A minibinder against a DUF503 protein

An isoleucine on an exposed beta strand sits in the middle of this site, offering a partner both its backbone for hydrogen bonding and its side chain for packing. The target is a DUF503 domain-containing protein from an Acidimicrobiia bacterium, and the design is a 72-residue minibinder.

Target sequence: MDARALEVGLRLSNVHSLKAKRSVVRHVITDLHKAFPHIGIAEVDHQDQWQRATLGLALVAQRPGMLDRVTQEITRFLDRRPDVELLSIAAAYLDPEA

Starting design: MEVEVTVRVLPSARDRALRVRVYVIREDTGNFLLRVVPFKKGETEKTIRVPVPEGRYTVEAEGDVTIEVRFN

A model of the two together, with the target as the first chain:
């Protein structure tokens, strides 16, 4: 079993309040769950930037190659959205026996 | 340590905006950092600096660009 953690940095389009940020982030998370029903997703809290959001994702697969494929699919999914802009990913491979 | 990546837009692509994907990949683990580097029409060169743990890295870029890499 192989797992990968992603920290995904996003810029939020036309967000001018904390309420608007929460709405966009909720919609992104909901749509990610629909498209990738087996990934874990959480927003990492950042106190003060309405135009930025960071998502933590957890992927599990039988092989490392499948983790790469799913990571690419997530990246394309986010790139297609007009409400967010992908800025960065930090990806870490997790080995339970390490 | 720090990976310094200079990204230069190919002459044929300078007439449009680009979003260049730069990957900094740790060779022993496959862990990576992706940074999206935006270029407006007419911008030709940008340098990014990526702080990383000590290790050996391969740097790749997707887009109509060339890169130069320095490991500091």

All structures and effects on binding described here are computed predictions, not bench measurements.

The binder lays its third strand alongside the target's, with its Phe32, Leu34 and Val36 making backbone hydrogen bonds to target Ala91, Ile89 and Leu87, respectively. Binder Leu33 rests on target Ala90, and binder Asn31 reaches the backbone of target Tyr93. From the binder's second strand, Arg19 forms a salt bridge with target Glu85, and Arg21 with Asp79 on a neighbouring target helix. Each mutant is made from the best binder so far, the incumbent, and compared with it.

Leucine 34 to methionine is predicted to bind more tightly. The leucine side chain touches only target Ile89, whereas methionine keeps that contact and the backbone bond while spreading onto Leu86 and Ser88. Binder Val36 gives up its own contact with target Leu86. A longer, unbranched side chain probably follows this surface more easily. The mutant becomes the incumbent.

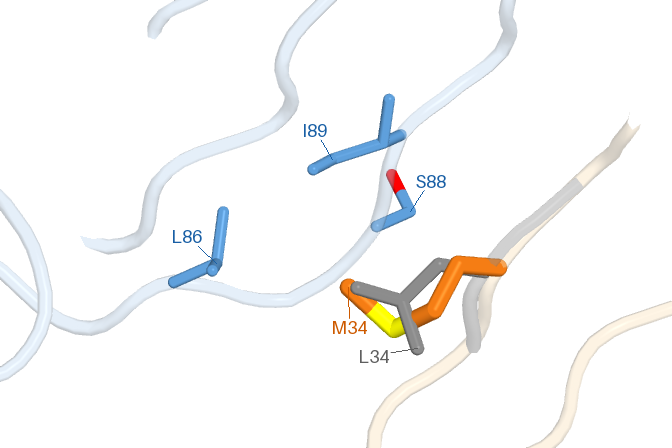
Leucine 34 to methionine, with the old side chain in gray, the new one in orange, and target Leu86, Ser88 and Ile89 in blue. These views use one predicted model apiece and draw its polar contacts as dashes; the description keeps to bonds found in a majority of the models.

Methionine 34 to tryptophan ranks far worse. Where methionine lies along target Leu86, Ser88 and Ile89, the mutant has no reliable placement on the target at all. The rigid indole may be too large to fit while the strands stay paired.

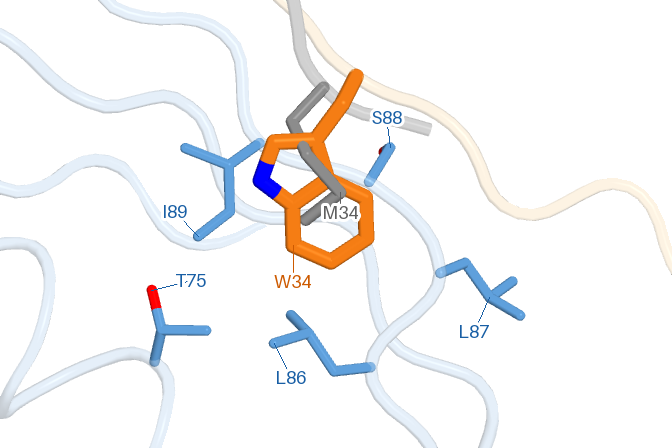
Methionine 34 to tryptophan, beside target Thr75 and Leu86 through Ile89.

Methionine 34 to phenylalanine also brings a large predicted loss, and the binding geometry is again uncertain. Phenylalanine is thoroughly hydrophobic, so the trouble near target Ile89 is more likely the shape and stiffness of a ring. Met34 stays.

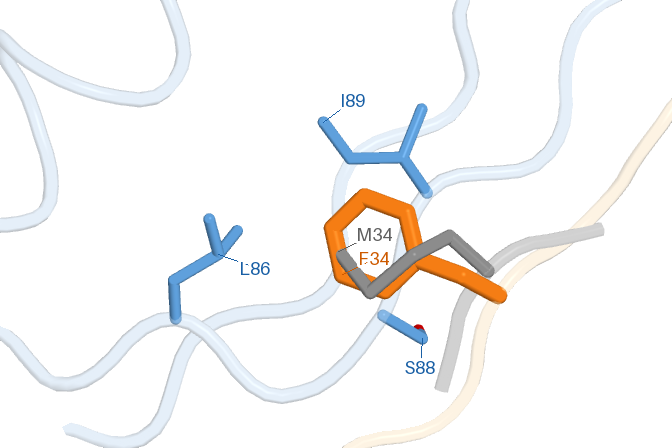
Methionine 34 to phenylalanine, beside target Leu86, Ser88 and Ile89.

Phenylalanine 32 to leucine, together with leucine 33 to phenylalanine, is predicted to bind more weakly. The incumbent's Phe32 lies against target Ile89 and Ala91, but leucine retains only the backbone bond to Ala91. The new ring at 33 merely inherits the contact with target Ala90, and binder Arg19 stops packing against target Glu85. Lost packing at 32 is a plausible cause, though the pair does not isolate it.

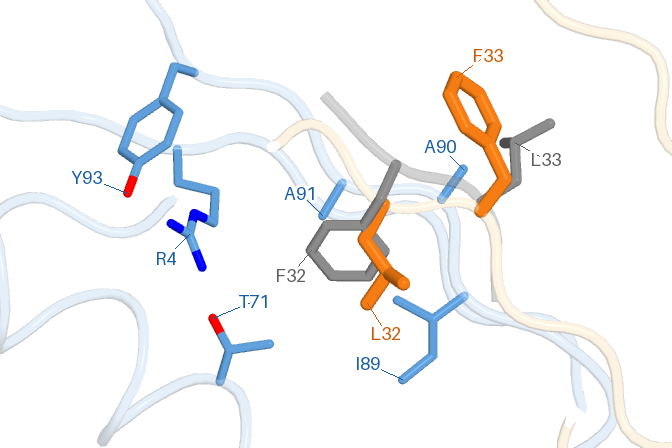
Phenylalanine 32 to leucine and leucine 33 to phenylalanine, with target residues including Ile89, Ala90 and Ala91.

Valine 36 to asparagine leaves predicted binding about the same. Asparagine preserves the backbone bond and packing with target Leu87 and adds a hydrogen bond to Glu85. Meanwhile binder Arg19 lets go of target Glu85 and the Leu86 backbone and pairs with Asp79 instead. This looks like an even exchange of polar contacts, and Val36 is kept.

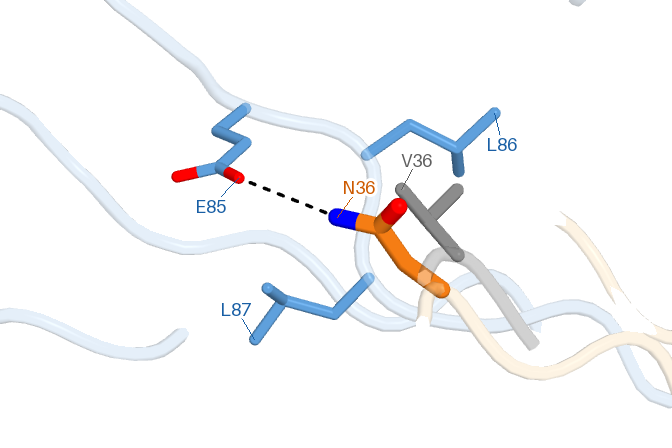
Valine 36 to asparagine, beside target Glu85, Leu86 and Leu87.

Arginine 35 to glutamate with glutamate 60 to arginine ranks level with the incumbent. Either residue at 35 only grazes target Leu87 and Ser88, and position 60, on the binder's fifth strand, has no lasting contact with the target before or after. Both charge reversals seem too peripheral to matter, and neither is adopted.

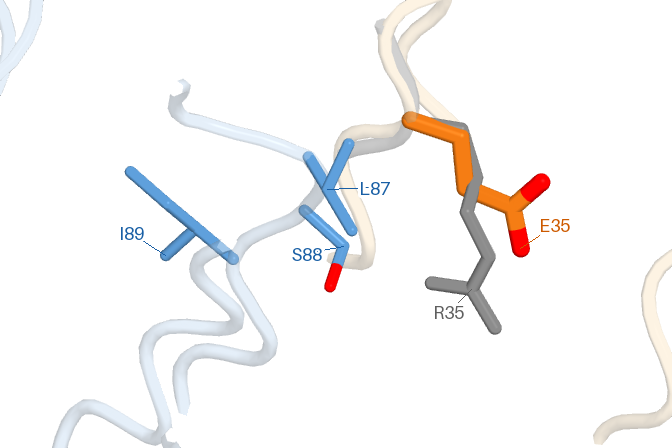
Arginine 35 to glutamate, near target Leu87, Ser88 and Ile89.

Leucine 33 to tyrosine with arginine 35 to threonine makes no appreciable difference to the ranking. Tyrosine extends the contact from target Ala90 to Ser88, while threonine is as marginal as the arginine it replaces. Covering more of this stretch brings no evident reward, so the incumbent stands.

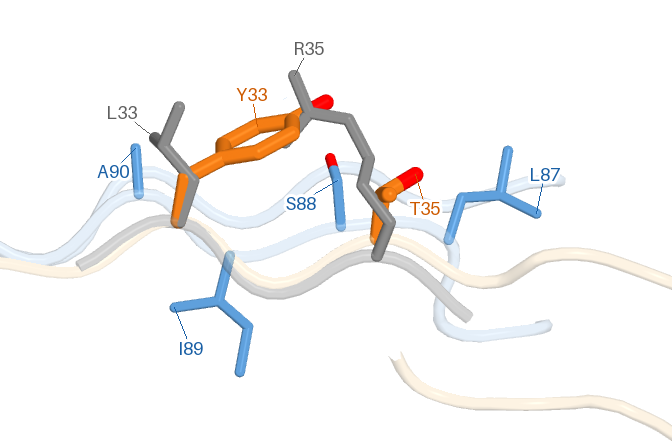
Leucine 33 to tyrosine and arginine 35 to threonine, along target Leu87 through Ala90.

Methionine 34 to serine plus arginine 35 to histidine is predicted to bind far worse. No dependable complex emerges. Serine is too short and polar to reproduce methionine's packing around target Ile89, which makes it the likelier cause, although histidine may contribute.

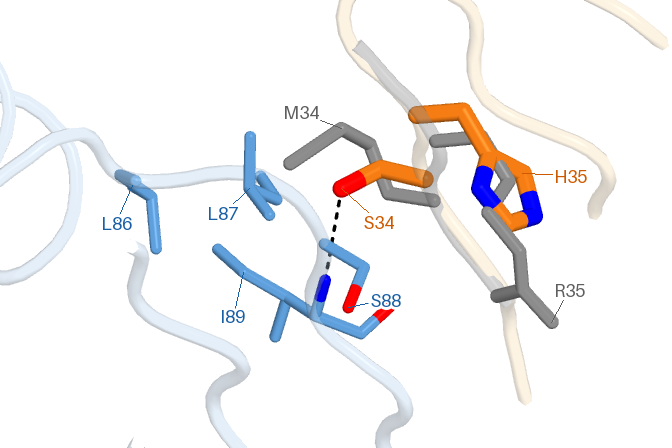
Methionine 34 to serine and arginine 35 to histidine, along target Leu86 through Ile89.

Asparagine 31 to alanine with arginine 35 to tyrosine gives a large predicted loss, leaving the binder's position unresolved. In the incumbent, Asn31 sits against target Ala92 and hydrogen bonds to the Tyr93 backbone. Alanine's side chain cannot make that bond, so this end of the strand may come loose, but the tyrosine's share is unknown.

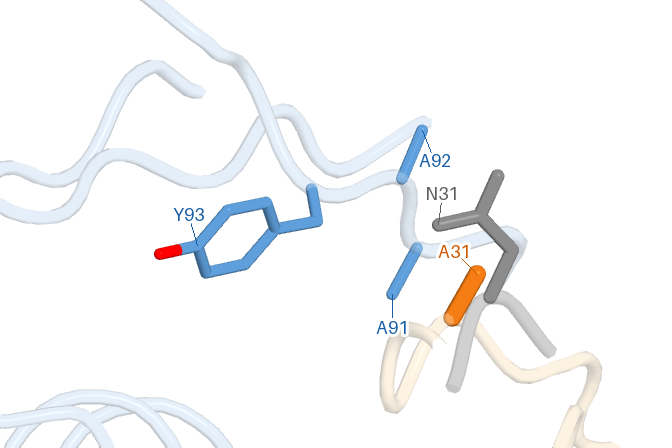
Asparagine 31 to alanine, beside target Ala91, Ala92 and Tyr93.

Leucine 33 to methionine with methionine 34 to arginine ranks far worse, and the mutant finds no convincing seat on the target. The change over target Ala90 is conservative. Suspicion falls more on arginine, which would bring a charge to the hydrophobic side chains of target Leu86 and Ile89.

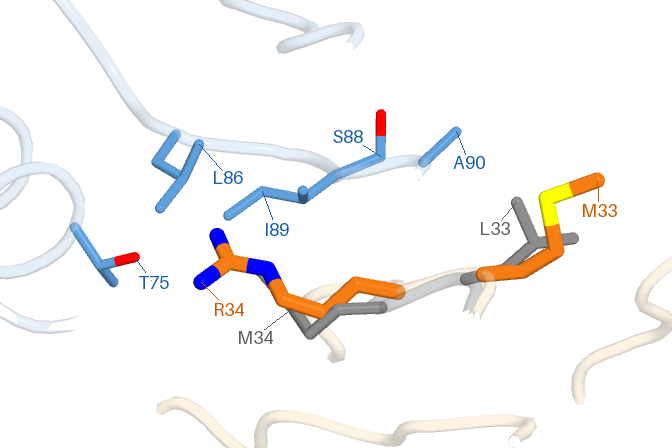
Leucine 33 to methionine and methionine 34 to arginine, superimposed on the earlier design's pose, with target Thr75, Leu86 and Ser88 through Ala90.

Arginine 21 to phenylalanine with leucine 33 to glutamine is predicted to bind much more tightly. Position 21 trades its salt bridge to target Asp79 for packing against Thr75 and Asp79, a helical turn apart, while glutamine takes leucine's place on Ala90. Binder Arg19 now packs and forms a salt bridge with target Asp79, keeping its bridge to Glu85 though no longer packing there. Along the strand, binder Val36 regains target Leu86 as binder Met34 leaves it, and binder Phe32 slips off target Ile89. The ring probably helps by covering the helix surface while another residue takes over the charge pairing. Both mutations pass into the new incumbent.

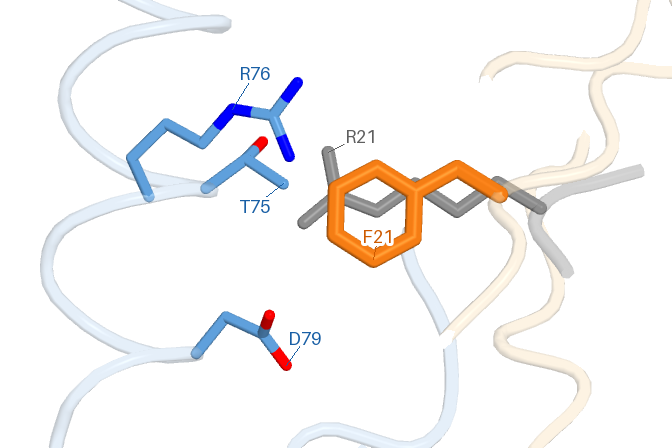
Arginine 21 to phenylalanine, beside target Thr75, Arg76 and Asp79.

Glutamine 33 to leucine ranks about the same, and both side chains rest on target Ala90. This reversion separates the preceding pair: the predicted gain survives without glutamine, so it belongs to Phe21. The incumbent keeps Gln33.

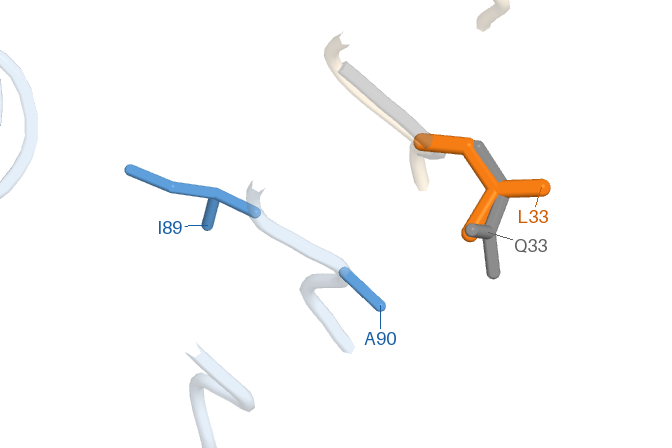
Glutamine 33 to leucine, beside target Ile89 and Ala90.

Arginine 35 to tyrosine with glutamate 62 to aspartate is predicted to bind worse. Tyrosine settles onto target Ser88, but binder Gln33 loses target Ala90. The incumbent's Glu62 also reaches from the fifth strand to form a salt bridge with target Arg76, and this disappears with aspartate, presumably because it is a methylene shorter. Either mutation could account for the result.

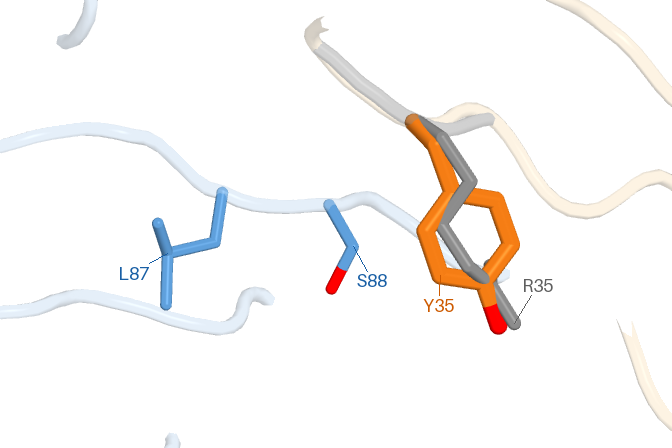
Arginine 35 to tyrosine, near target Leu87 and Ser88.

Arginine 35 to leucine, on its own, is a predicted loss. Leucine skims target Leu87 and Ser88 just as arginine does, and binder Gln33 again parts from target Ala90. The contacts at 35 do not explain this, and a need for positive charge is doubtful, since the earlier mutants carrying glutamate or threonine hold their rank.

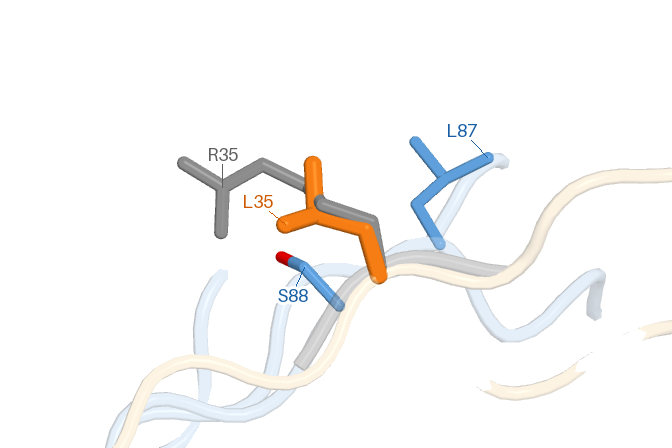
Arginine 35 to leucine, near target Leu87 and Ser88.

Asparagine 31 to lysine with methionine 34 to leucine is predicted to bind far more weakly. Lysine still touches target Ala92 but lacks the hydrogen bond to the Tyr93 backbone, and binder Gln33 loses target Ala90. Leucine keeps methionine's contacts with target Ile89. The missing hydrogen bond is a reasonable suspect, though leucine already ranks below methionine in the starting background and may add to the cost.

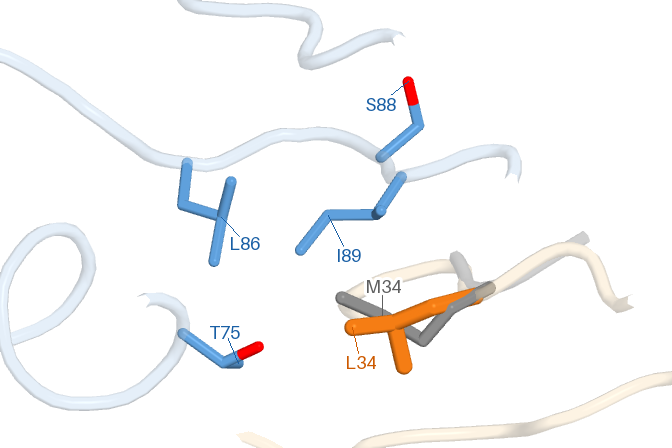
Methionine 34 to leucine, beside target Thr75, Leu86, Ser88 and Ile89.

Phenylalanine 32 to isoleucine ranks far worse. The backbone bond to target Ala91 survives, but the side-chain packing there is gone, and binder Arg19 no longer packs against target Asp79. Leucine at 32 loses the same alanine contact, which suggests that it takes the reach and flat face of a ring to cover so small a residue.

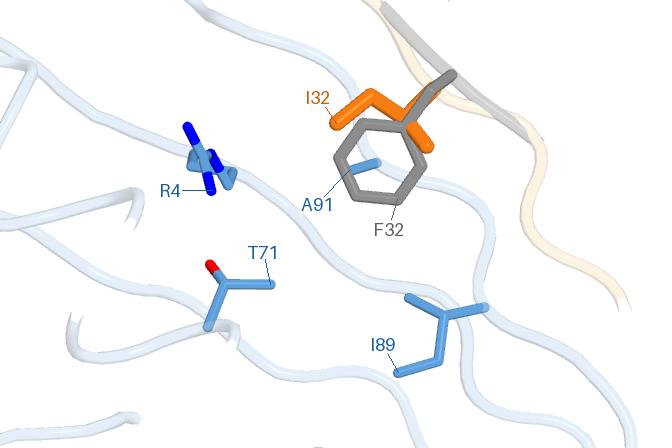
Phenylalanine 32 to isoleucine, among target Arg4, Thr71, Ile89 and Ala91.

Arginine 19 to histidine with asparagine 31 to leucine produces a large predicted loss, with no trustworthy arrangement of the two chains. Histidine, shorter and mostly neutral, is unlikely to span target Asp79, Glu85 and the Leu86 backbone as arginine does, and leucine's side chain cannot hydrogen bond to target Tyr93. Both ends of the interface change at once, so their effects cannot be separated.

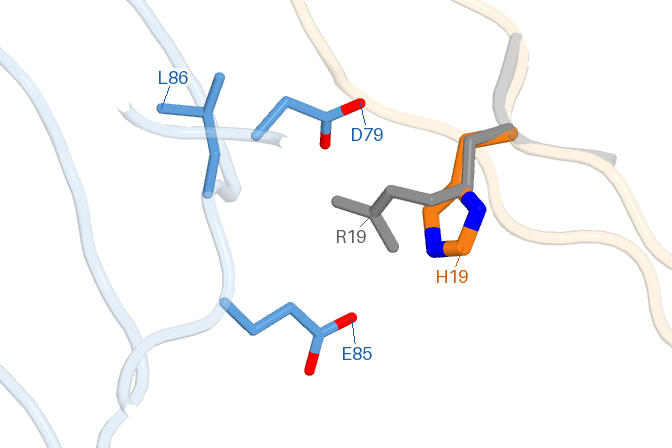
Arginine 19 to histidine, superimposed on the earlier design's pose, with target Asp79, Glu85 and Leu86.

Phenylalanine 21 to valine with asparagine 31 to serine is predicted to bind much worse, and this complex too is poorly defined. Valine probably falls short of target Thr75 and Asp79, and serine may not reach the Tyr93 backbone, but neither is tested alone. The incumbent is unchanged.

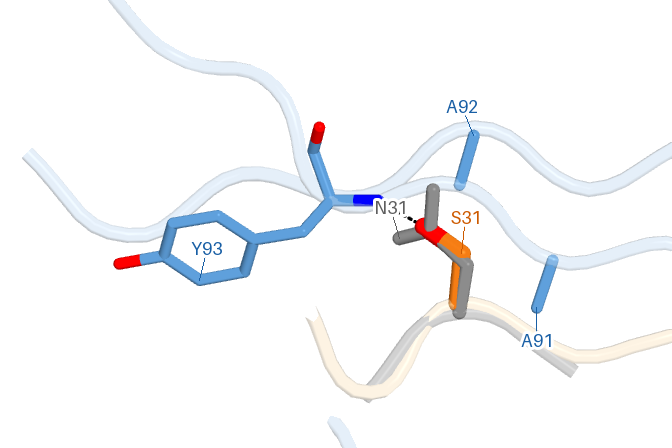
Asparagine 31 to serine, beside target Ala91, Ala92 and Tyr93.

The best design overall carries arginine 21 to phenylalanine, leucine 33 to glutamine and leucine 34 to methionine. It ranks far better than the start, and its interface is predicted with confidence.

Final design: MEVEVTVRVLPSARDRALRVFVYVIREDTGNFQMRVVPFKKGETEKTIRVPVPEGRYTVEAEGDVTIEVRFN

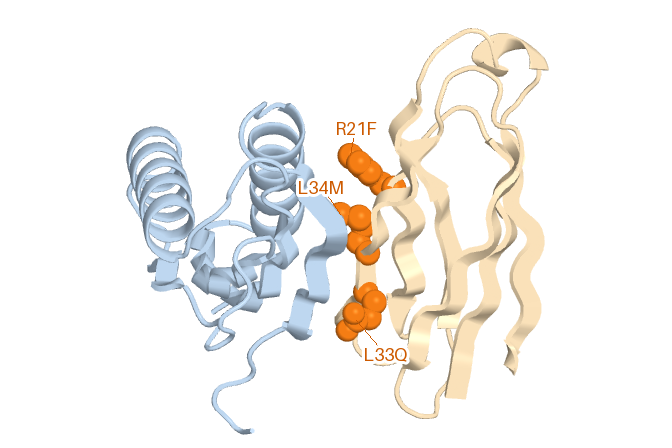
The final complex, with the target in pale blue, the binder in pale orange and the side chains that differ from the start as orange spheres.

The predictions favor a binder strand that pairs through positions 32, 34 and 36 with the backbone of target Ala91, Ile89 and Leu87. On that strand they prefer phenylalanine at 32 and flexible, hydrophobic methionine at 34. The largest predicted gain comes from an aromatic ring at 21, laid against the target helix at Thr75 and Asp79. Around this core they favor keeping binder Asn31 for the target's Tyr93 backbone, Arg19 for the target's Asp79 and Glu85, and Glu62 for the target's Arg76, although the evidence for these comes from paired mutations. Position 33 accepts varied side chains, and 36 takes asparagine about as well as valine. The changes to avoid are rings at 34, probably also small polar or charged residues there, branched aliphatic residues at 32, and leucine or possibly tyrosine at 35.